# Fitting a Nanobody to a Patch That Is Greasy, Charged and Polar at Once

A binder for this site has to satisfy three kinds of chemistry side by side. Part of the surface is hydrophobic and rewards side chains that exclude water, part carries charge, and part is a polar loop whose hydrogen-bonding groups lose water when they are covered. The target is a winged helix-turn-helix DNA-binding domain protein from an unclassified member of the Queuovirinae, and the binder is a nanobody. Every structure and binding outcome below was computed, however plausible it looks, and none was measured.

Target sequence: MPKKIKRLRTLLKNRKNHGKDTICYHLLTKWADMEGFEDWKAMVNDMTAEGWLAPMPSNDQIRFRITL

Starting nanobody: QVQLVESGGGSVQAGGSLRLSCAASGRNASNYNMAWFRQAPGKERENVAVIVVGLNLTYYAESVKGRFTISRDNAKNTVYLQMNSLKPEDTAVYYCAAGDPDSFRPFIPSSINYWGQGTQVTVSS

Folding the sequences together gives this model.
């Protein structure tokens, strides 16, 4: 597993441990930039494939539930 | 320009199933977010389901989650809505919609660039 994606798992776990069970595109795009991913959607697809994120119904911004 | 043509609407008894189709044509038709909306008499048009370009995820309104499935066949430039366990409350005109792939708010009507003509779905008790 790439070193970058392992760091993302830690970030998600820390977020969940601080009582935040969801994440919006804003933070995901910032994490992608910080970790050197060129495409935040590809990063999200990888995280979803690992079972770390799930889609969330929304009437506003694109959001995910953290499912770690 | 993108043109959207819906089909598959009709009448069905409660508990039944229907499959809606939306044929998309035009340059770059595959590069749009695709969605289904519906509008019942006297109500505002509401999102039912969305496929976001570049994400391997789909989004559903809570009222249809577990009963409806949106899918896309890129080879045919066609989007489907499989509607199972239909209820009278699902009675509406269903619209296919194509929205800006860069939109972060694909669930609202103002984010939609192209609409189909609509197809009537009627669910009787």
């Amino acid at each position: 597993m790439p070193k970058k994606i392992k760091r993302l798992r830690t970030l998600l776990k820390n977020r969940k441990n601080h009582g935040k069970d969801t994440i919006c595109y804003h933070l995901l795009t910032k994490w992608a930039d910080m970790e050197g991913f060129e495409d935040w959607k590809a990063m999200v697809n990888d995280m979803t494939a690992e079972g770390w994120l799930a889609p969330m119904p929304s009437n506003d911004q694109i959001r995910f539930r953290i499912t770690l | 320009q993108v043109q959207l043509v819906e089909s598959g609407g009709g009448s069905v008894q409660a508990g039944g199933s229907l499959r809606l189709s939306c044929a998309a044509s035009g340059r770059n038709a595959s590069n749009y977010n695709m969605a289904w909306f519906r509008q019942a008499p006297g109500k505002e048009r509401e999102n039912v389901a969305v496929i976001v370009v570049g994400l391997n995820l789909t989004y559903y309104a809570e009222s249809v989650k577990g009963r409806f499935t949106i899918s896309r066949d890129n080879a045919k430039n066609t989007v489907y809505l499989q509607m199972n366990s239909l209820k009278p409350e699902d009675t509406a005109v269903y619209y296919c919609a194509a929205g800006d792939p860069d939109s972060f708010r694909p669930f609202i009507p103002s984010s939609i660039n192209y609409w189909g003509q609509g197809t009537q779905v009627t669910v009787s008790s």

Residues are numbered sequentially along each chain, not by an antibody scheme. On the target, helices supplied Y25, W40, K41, V44, N45 and T48, strands supplied P55, R63 and F64, and a loop ran from M56 to I62. The nanobody met them mainly through CDR2 (V52 to Y59) and CDR3 (P101 to F107). In each round, substitutions were made in the baseline, the best design so far.

## 1. N56->D and F104->M

In CDR2, N56 packed against the target's N45 and hydrogen-bonded to it through its own backbone. In CDR3, F104 lay against the target's Y25 and shared a backbone-to-backbone hydrogen bond with I62.

Predicted affinity was higher, and both substitutions entered the baseline. D56 kept the contacts of N56, while M104 kept those of F104 and also reached the target's W40 and the side of I62. That wider hydrophobic contact may have helped, but the round did not separate the two changes.

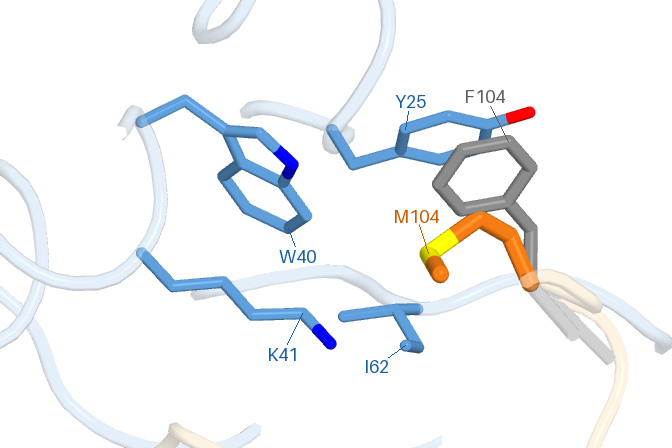
Close-up of F104->M, with the old side chain in gray, the new one in orange and the target's Y25, W40, K41 and I62 in blue. Dashes in these pictures mark polar contacts in a single prediction; the text goes by what most predictions agree on, which may be fewer bonds.

## 2. M104->Y

M104 now rested on the target's Y25, W40 and I62, with its backbone bonded to that of I62. This substitution replaced a slender hydrophobic chain with a large aromatic one bearing a hydroxyl.

Predicted affinity was much lower, and the baseline stood. The model no longer gave a trustworthy placement for Y104. Since the starting design had accommodated phenylalanine here, the extra polar hydroxyl is a likelier problem than the ring alone.

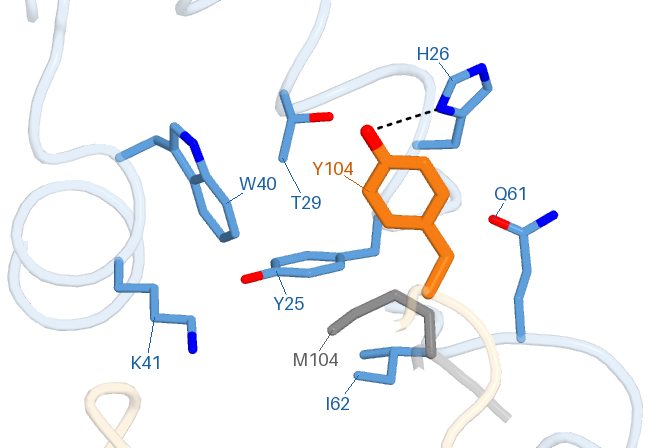
Close-up of M104->Y with the target's Y25, H26, T29, W40, K41, Q61 and I62.

## 3. D56->G and F107->N

D56 held the target's N45 by packing and a backbone hydrogen bond. F107, in CDR3, covered the target's P57 and I62.

The result was a much lower predicted affinity, so neither substitution was kept. No reliable bound arrangement emerged. Asparagine is smaller and more polar than phenylalanine, which probably suits P57 and I62 poorly, but the loss of the D56 side chain could also have contributed.

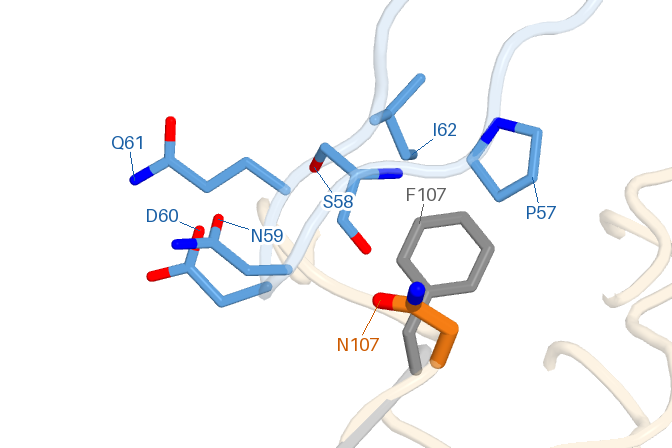
Close-up of F107->N, laid onto the earlier design's pose, with the target's P57, S58, N59, D60, Q61 and I62.

## 4. V52->E and Y59->A

V52 had touched the target's I62 in the starting design. Y59, at the far end of CDR2, packed against the target's P55, M56 and P57, and its side chain hydrogen-bonded to the backbone of R63.

Predicted affinity fell a long way, and the baseline was unchanged. The variant's contacts could not be placed with confidence. Alanine has neither the ring nor the hydroxyl of tyrosine, while glutamate puts a charge near a hydrophobic residue; either loss could explain the drop.

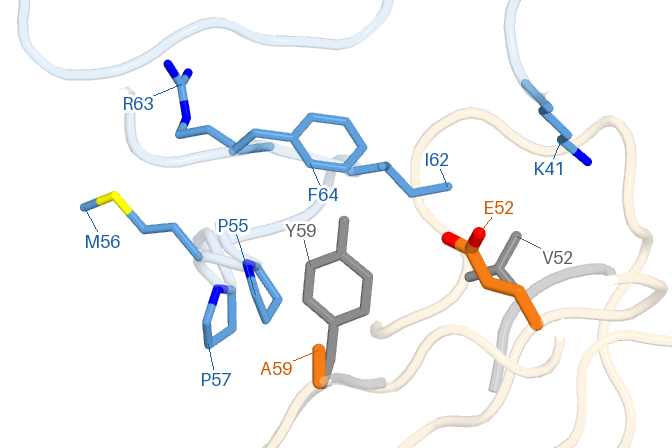
Close-up of Y59->A and V52->E, laid onto the earlier design's pose, with the target's K41, P55, M56, P57, I62, R63 and F64.

## 5. R105->G

R105, in CDR3, packed along the target's D60 and Q61 and formed a salt bridge with D60. Glycine has no side chain with which to do either.

Made alone, this substitution left predicted affinity much lower, and R105 stayed. The binding pose became uncertain. The likely reason is the loss of a positive charge opposite the target's negative D60.

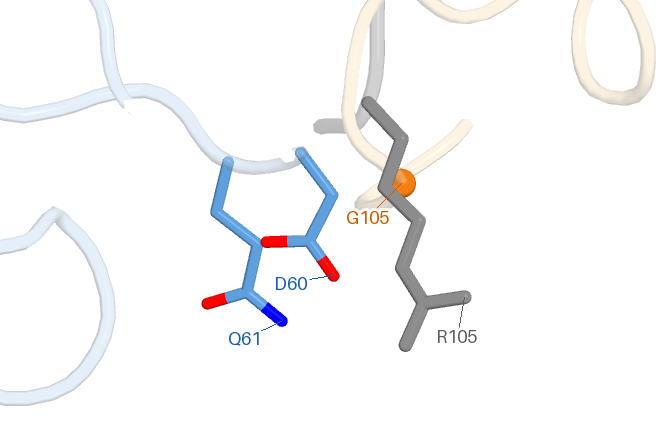
Close-up of R105->G, laid onto the earlier design's pose, with the target's D60 and Q61.

## 6. T58->S

T58, in CDR2, only grazed the target's P55. Serine keeps the hydroxyl and drops a methyl group.

Predicted affinity was higher, and S58 joined the baseline. S58 itself made the same faint contact. Nearby, the side chain of D56 gained a hydrogen bond to the target's N45, while L57 lost its contact with F64. The new bond may account for some of the gain, though the contacts do not prove it.

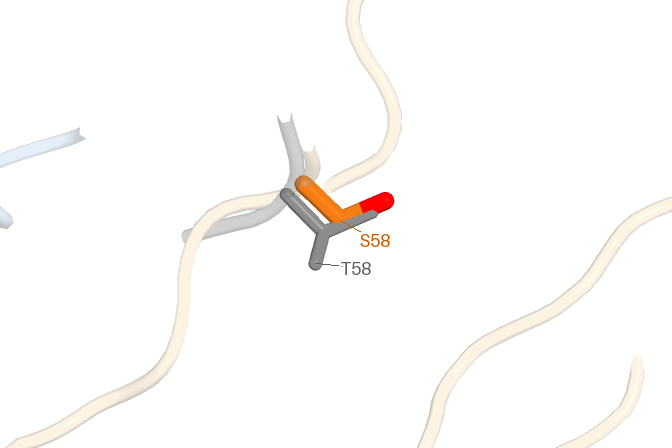
Close-up of T58->S, where no target residue is close enough to be drawn.

## 7. M104->F and I108->L

M104 still covered the target's Y25, W40 and I62 and kept its backbone bond to I62. I108, further along CDR3, packed against the target's N59.

Predicted affinity was much lower, and both substitutions were dropped. Neither new residue had a dependable position. F104 had been tolerated in the starting design, so the pairing or the altered surroundings may matter; the contacts do not settle it.

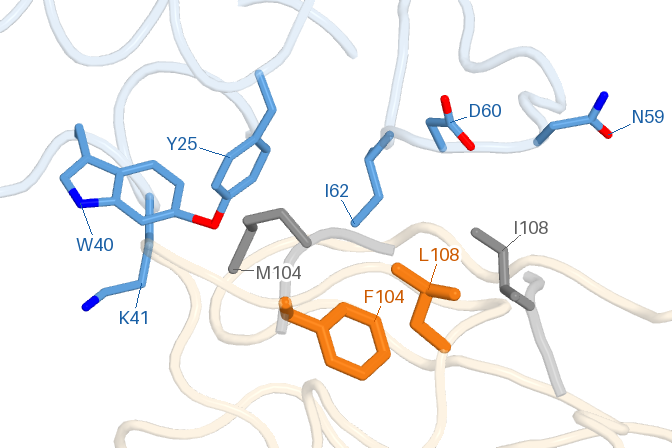
Close-up of M104->F and I108->L with the target's Y25, W40, K41, N59, D60 and I62.

## 8. L55->G

L55, in CDR2, lay against V44 and the carbon chain of K41 on the target. Glycine removed the whole hydrophobic side chain.

On its own, this change brought a much lower predicted affinity, and L55 remained. The model lost a dependable pose. The simplest inference is that the hydrophobic contact with the target's helix was needed.

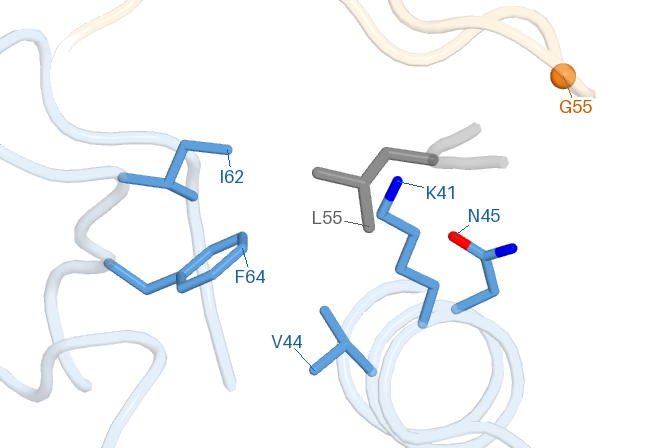
Close-up of L55->G, laid onto the earlier design's pose, with the target's K41, V44, N45, I62 and F64.

## 9. V53->W and L57->F

V53 gave the target's K41 a backbone hydrogen bond, and L57 packed against the target's T48 and P55. Both substitutions enlarged CDR2.

Despite a clear pose, predicted affinity was much lower, and the baseline held. W53 kept the bond to K41, F57 added contacts with V44 and F64, and P101 regained a backbone bond to K41, while L55 lost V44. More contacts did not mean a better prediction; the added bulk may have carried a cost that the contacts do not show.

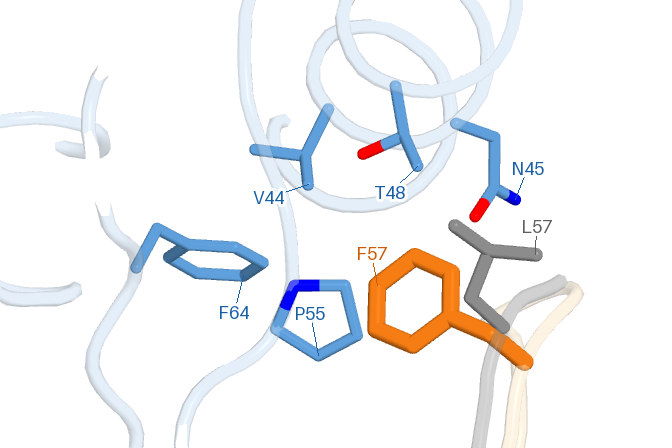
Close-up of L57->F with the target's V44, N45, T48, P55 and F64.

## 10. L55->I and L57->I

L55 touched the target's K41 and V44, and L57 touched T48 and P55. Isoleucine has the same atoms as leucine but branches nearer the backbone.

Again predicted affinity was much lower, and both leucines stayed. I55 kept K41 but exchanged V44 for I62, I57 held its contacts, and Y59 lost I62. With size and hydrophobicity nearly unchanged, side-chain shape is the likely issue, at one position or both.

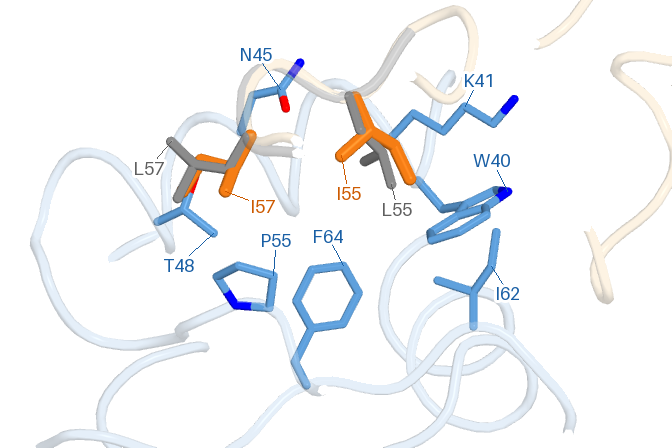
Close-up of L55->I and L57->I with the target's W40, K41, N45, T48, P55, I62 and F64.

## 11. G54->L and D56->L

G54 and D56 each gave the target's N45 a backbone hydrogen bond. D56 also packed against N45 and bonded to it through its side chain.

Predicted affinity dropped sharply, and the baseline was retained. No firm placement was found for either leucine. Leucine cannot replace the side-chain hydrogen bond of D56, and it adds bulk where G54 had none; the round cannot apportion the effect.

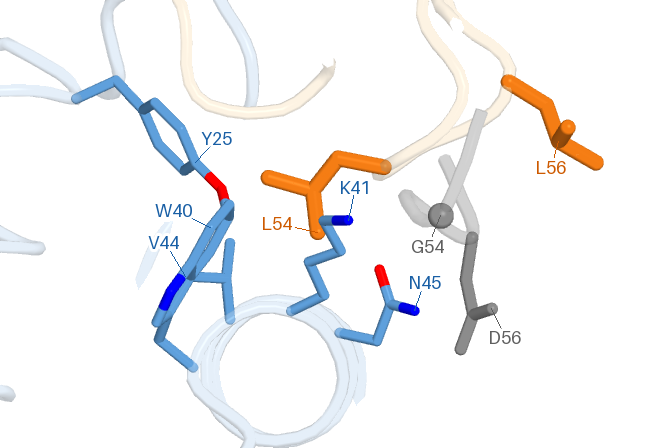
Close-up of G54->L and D56->L with the target's Y25, W40, K41, V44 and N45.

## 12. L55->A and Y59->F

L55 packed against the target's K41 and V44. Y59 covered P55, M56, I62 and F64, with its side chain hydrogen-bonded to the backbone of R63.

This pair also had a much lower predicted affinity and was not adopted. The bound pose was unreliable. Phenylalanine keeps the ring but cannot make the hydroxyl's hydrogen bond, and alanine shortens a hydrophobic contact, so both changes remain suspects.

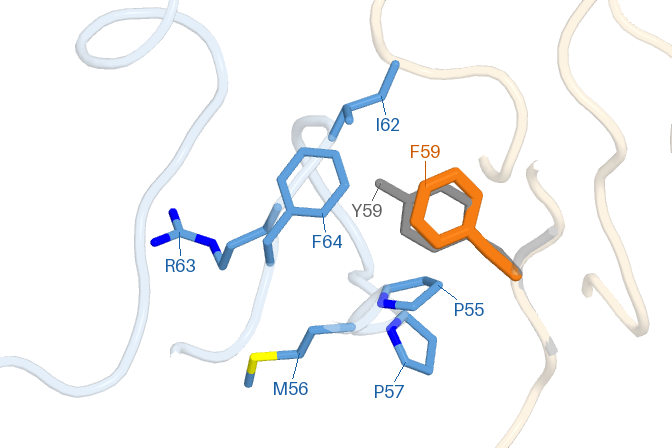
Close-up of Y59->F, laid onto the earlier design's pose, with the target's P55, M56, P57, I62, R63 and F64.

## 13. Y59->R

The same tyrosine, with the same contacts, was replaced alone, this time by a long, positively charged side chain.

Predicted affinity was much lower, and Y59 was kept. R59 could not be placed with any certainty. Arginine can form hydrogen bonds but lacks tyrosine's aromatic ring, and its charge probably sits poorly near the target's own R63.

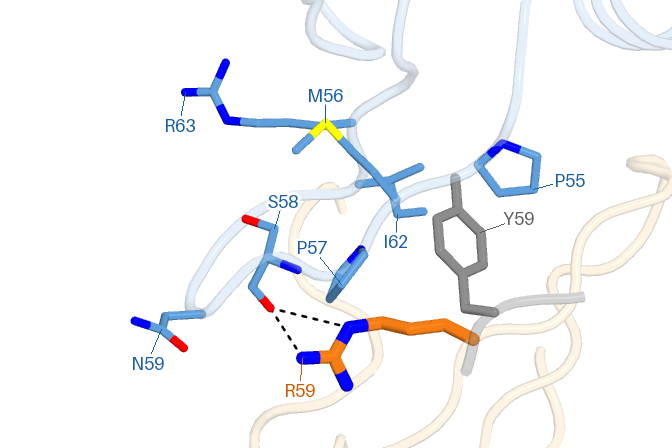
Close-up of Y59->R with the target's P55, M56, P57, S58, N59, I62 and R63.

## 14. F107->Y

F107 packed against the target's S58 and I62. Tyrosine differs from it by a single hydroxyl.

That one group was enough for a much lower predicted affinity, and F107 stayed. The model offered no settled pose. A plausible reason is that the hydroxyl needed space or a polar partner that this spot did not provide.

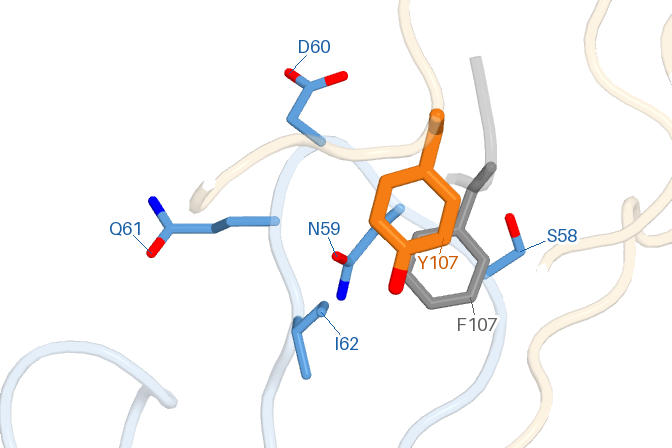
Close-up of F107->Y with the target's S58, N59, D60, Q61 and I62.

## 15. N28->T and I112->F

N28, in CDR1, and I112, late in CDR3, had no lasting contact with the target.

Predicted affinity was higher, and both substitutions were carried forward. T28 and F112 made no lasting contact either, and Y59 lost its contact with I62. The contacts therefore do not explain the gain, and it cannot be assigned to one residue.

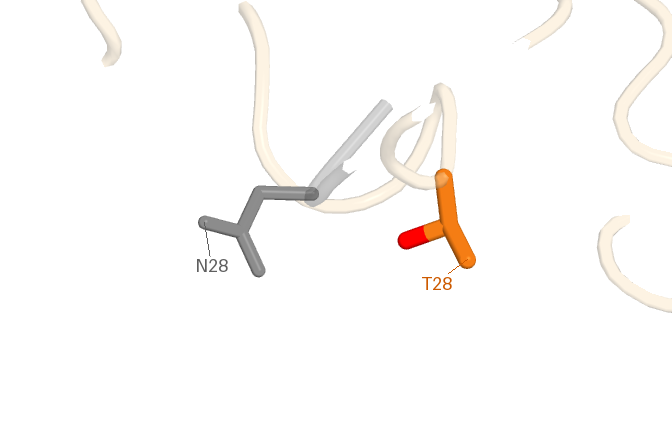
Close-up of N28->T, with the old binder laid onto the new pose and no target residue close enough to be drawn.

## 16. Y59->K and S103->A

Y59 now packed against the target's P55, M56 and F64 and kept its side-chain bond to the backbone of R63. S103, in CDR3, brushed I62.

Predicted affinity was much lower, and the baseline did not move. Neither replacement settled into a credible position. Lysine, like the arginine tried earlier, trades an aromatic ring for a positive charge near R63, which is the likelier cause, although S103->A was not tested alone.

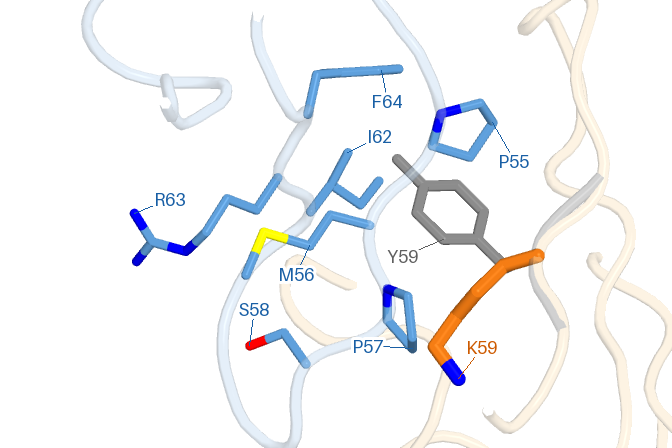
Close-up of Y59->K, laid onto the earlier design's pose, with the target's P55, M56, P57, S58, I62, R63 and F64.

## 17. R105->G and F107->L

R105 packed against the target's D60 and Q61 and held its salt bridge with D60. F107 covered S58, Q61 and I62.

Predicted affinity was much lower, and both original residues stayed. This time the pose was clear: G105 only skimmed D60, Q61 and I62, and L107 only skimmed S58 and N59. Y59 gained I62, while P106 exchanged I62 for D60. The missing salt bridge is a likely cause, in keeping with R105->G alone; the share due to L107 is unknown.

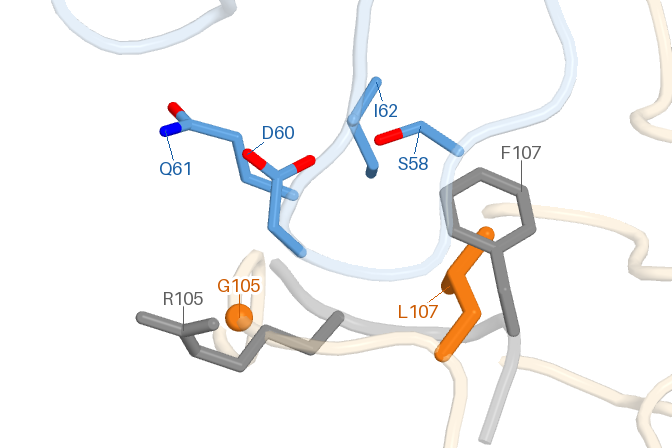
Close-up of F107->L and R105->G with the target's S58, D60, Q61 and I62.

## 18. M104->S and R105->Y

M104 covered the target's Y25, W40 and I62 and shared a backbone bond with I62. R105 kept its packing and salt bridge.

Predicted affinity was lower, though the drop was less severe than in many rounds, and the baseline stood. S104 kept Y25 and the backbone bond but lost its packing on W40 and I62. Y105 still packed against D60 and Q61 without the salt bridge. Y59 gained I62, and P101 gained a backbone bond to K41. Lost hydrophobic contact and lost charge pairing are both reasonable explanations.

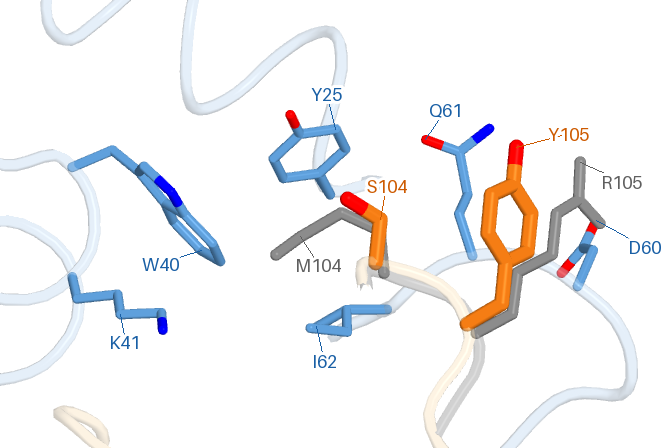
Close-up of M104->S and R105->Y with the target's Y25, W40, K41, D60, Q61 and I62.

## The best design

The best design was the baseline set in round 15, carrying N28->T, N56->D, T58->S, F104->M and I112->F. Its predicted affinity was much higher than that of the starting nanobody, and its interface was modelled with confidence.

Best nanobody: QVQLVESGGGSVQAGGSLRLSCAASGRTASNYNMAWFRQAPGKERENVAVIVVGLDLSYYAESVKGRFTISRDNAKNTVYLQMNSLKPEDTAVYYCAAGDPDSMRPFIPSSFNYWGQGTQVTVSS

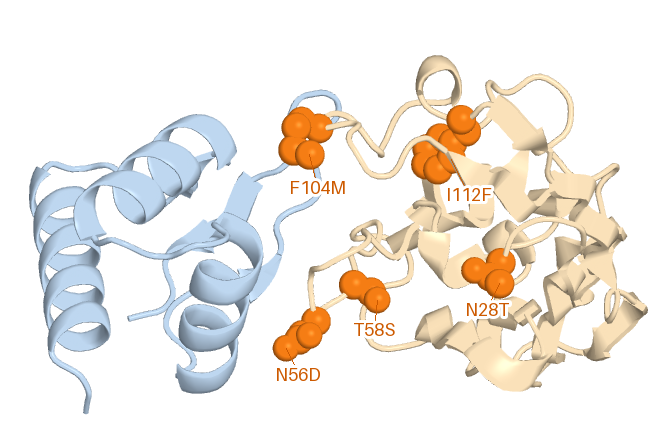
The whole final complex, with the target in pale blue, the binder in pale orange and the side chains that differ from the start as orange spheres.

## What this target wants from a binder

The predictions favor a positive charge at binder position 105, facing the target's D60. Glycine there did badly even alone, and tyrosine, tested only beside another change, did not make up for the charge. At 104 they favor a flexible hydrophobic chain such as methionine against Y25, W40 and I62. Tyrosine was clearly disfavored, while the evidence against phenylalanine and serine comes from paired changes.

Position 107 favors phenylalanine over the S58 to I62 loop, and even an added hydroxyl was costly. Position 59 favors tyrosine, which combines a ring for P55, M56 and F64 with a hydrogen bond to the backbone of R63. Arginine failed there alone, and lysine, alanine and phenylalanine failed in company.

In CDR2, leucine at 55 is favored against K41 and V44, with glycine the clearest loss. Leucine at 57 also looks preferred, though its alternatives were only tried in pairs. Aspartate at 56 suits the target's N45, and glycine at 54 seems worth keeping, again on paired evidence.

The predictions thus advise against removing the charge at 105, adding polar groups to the hydrophobic contacts at 104 and 107, or putting positive charge at 59. They also caution against judging a design by its contacts alone: larger residues at 53 and 57 gained contacts yet lost predicted affinity, while changes at 28 and 112 gained it without touching the target.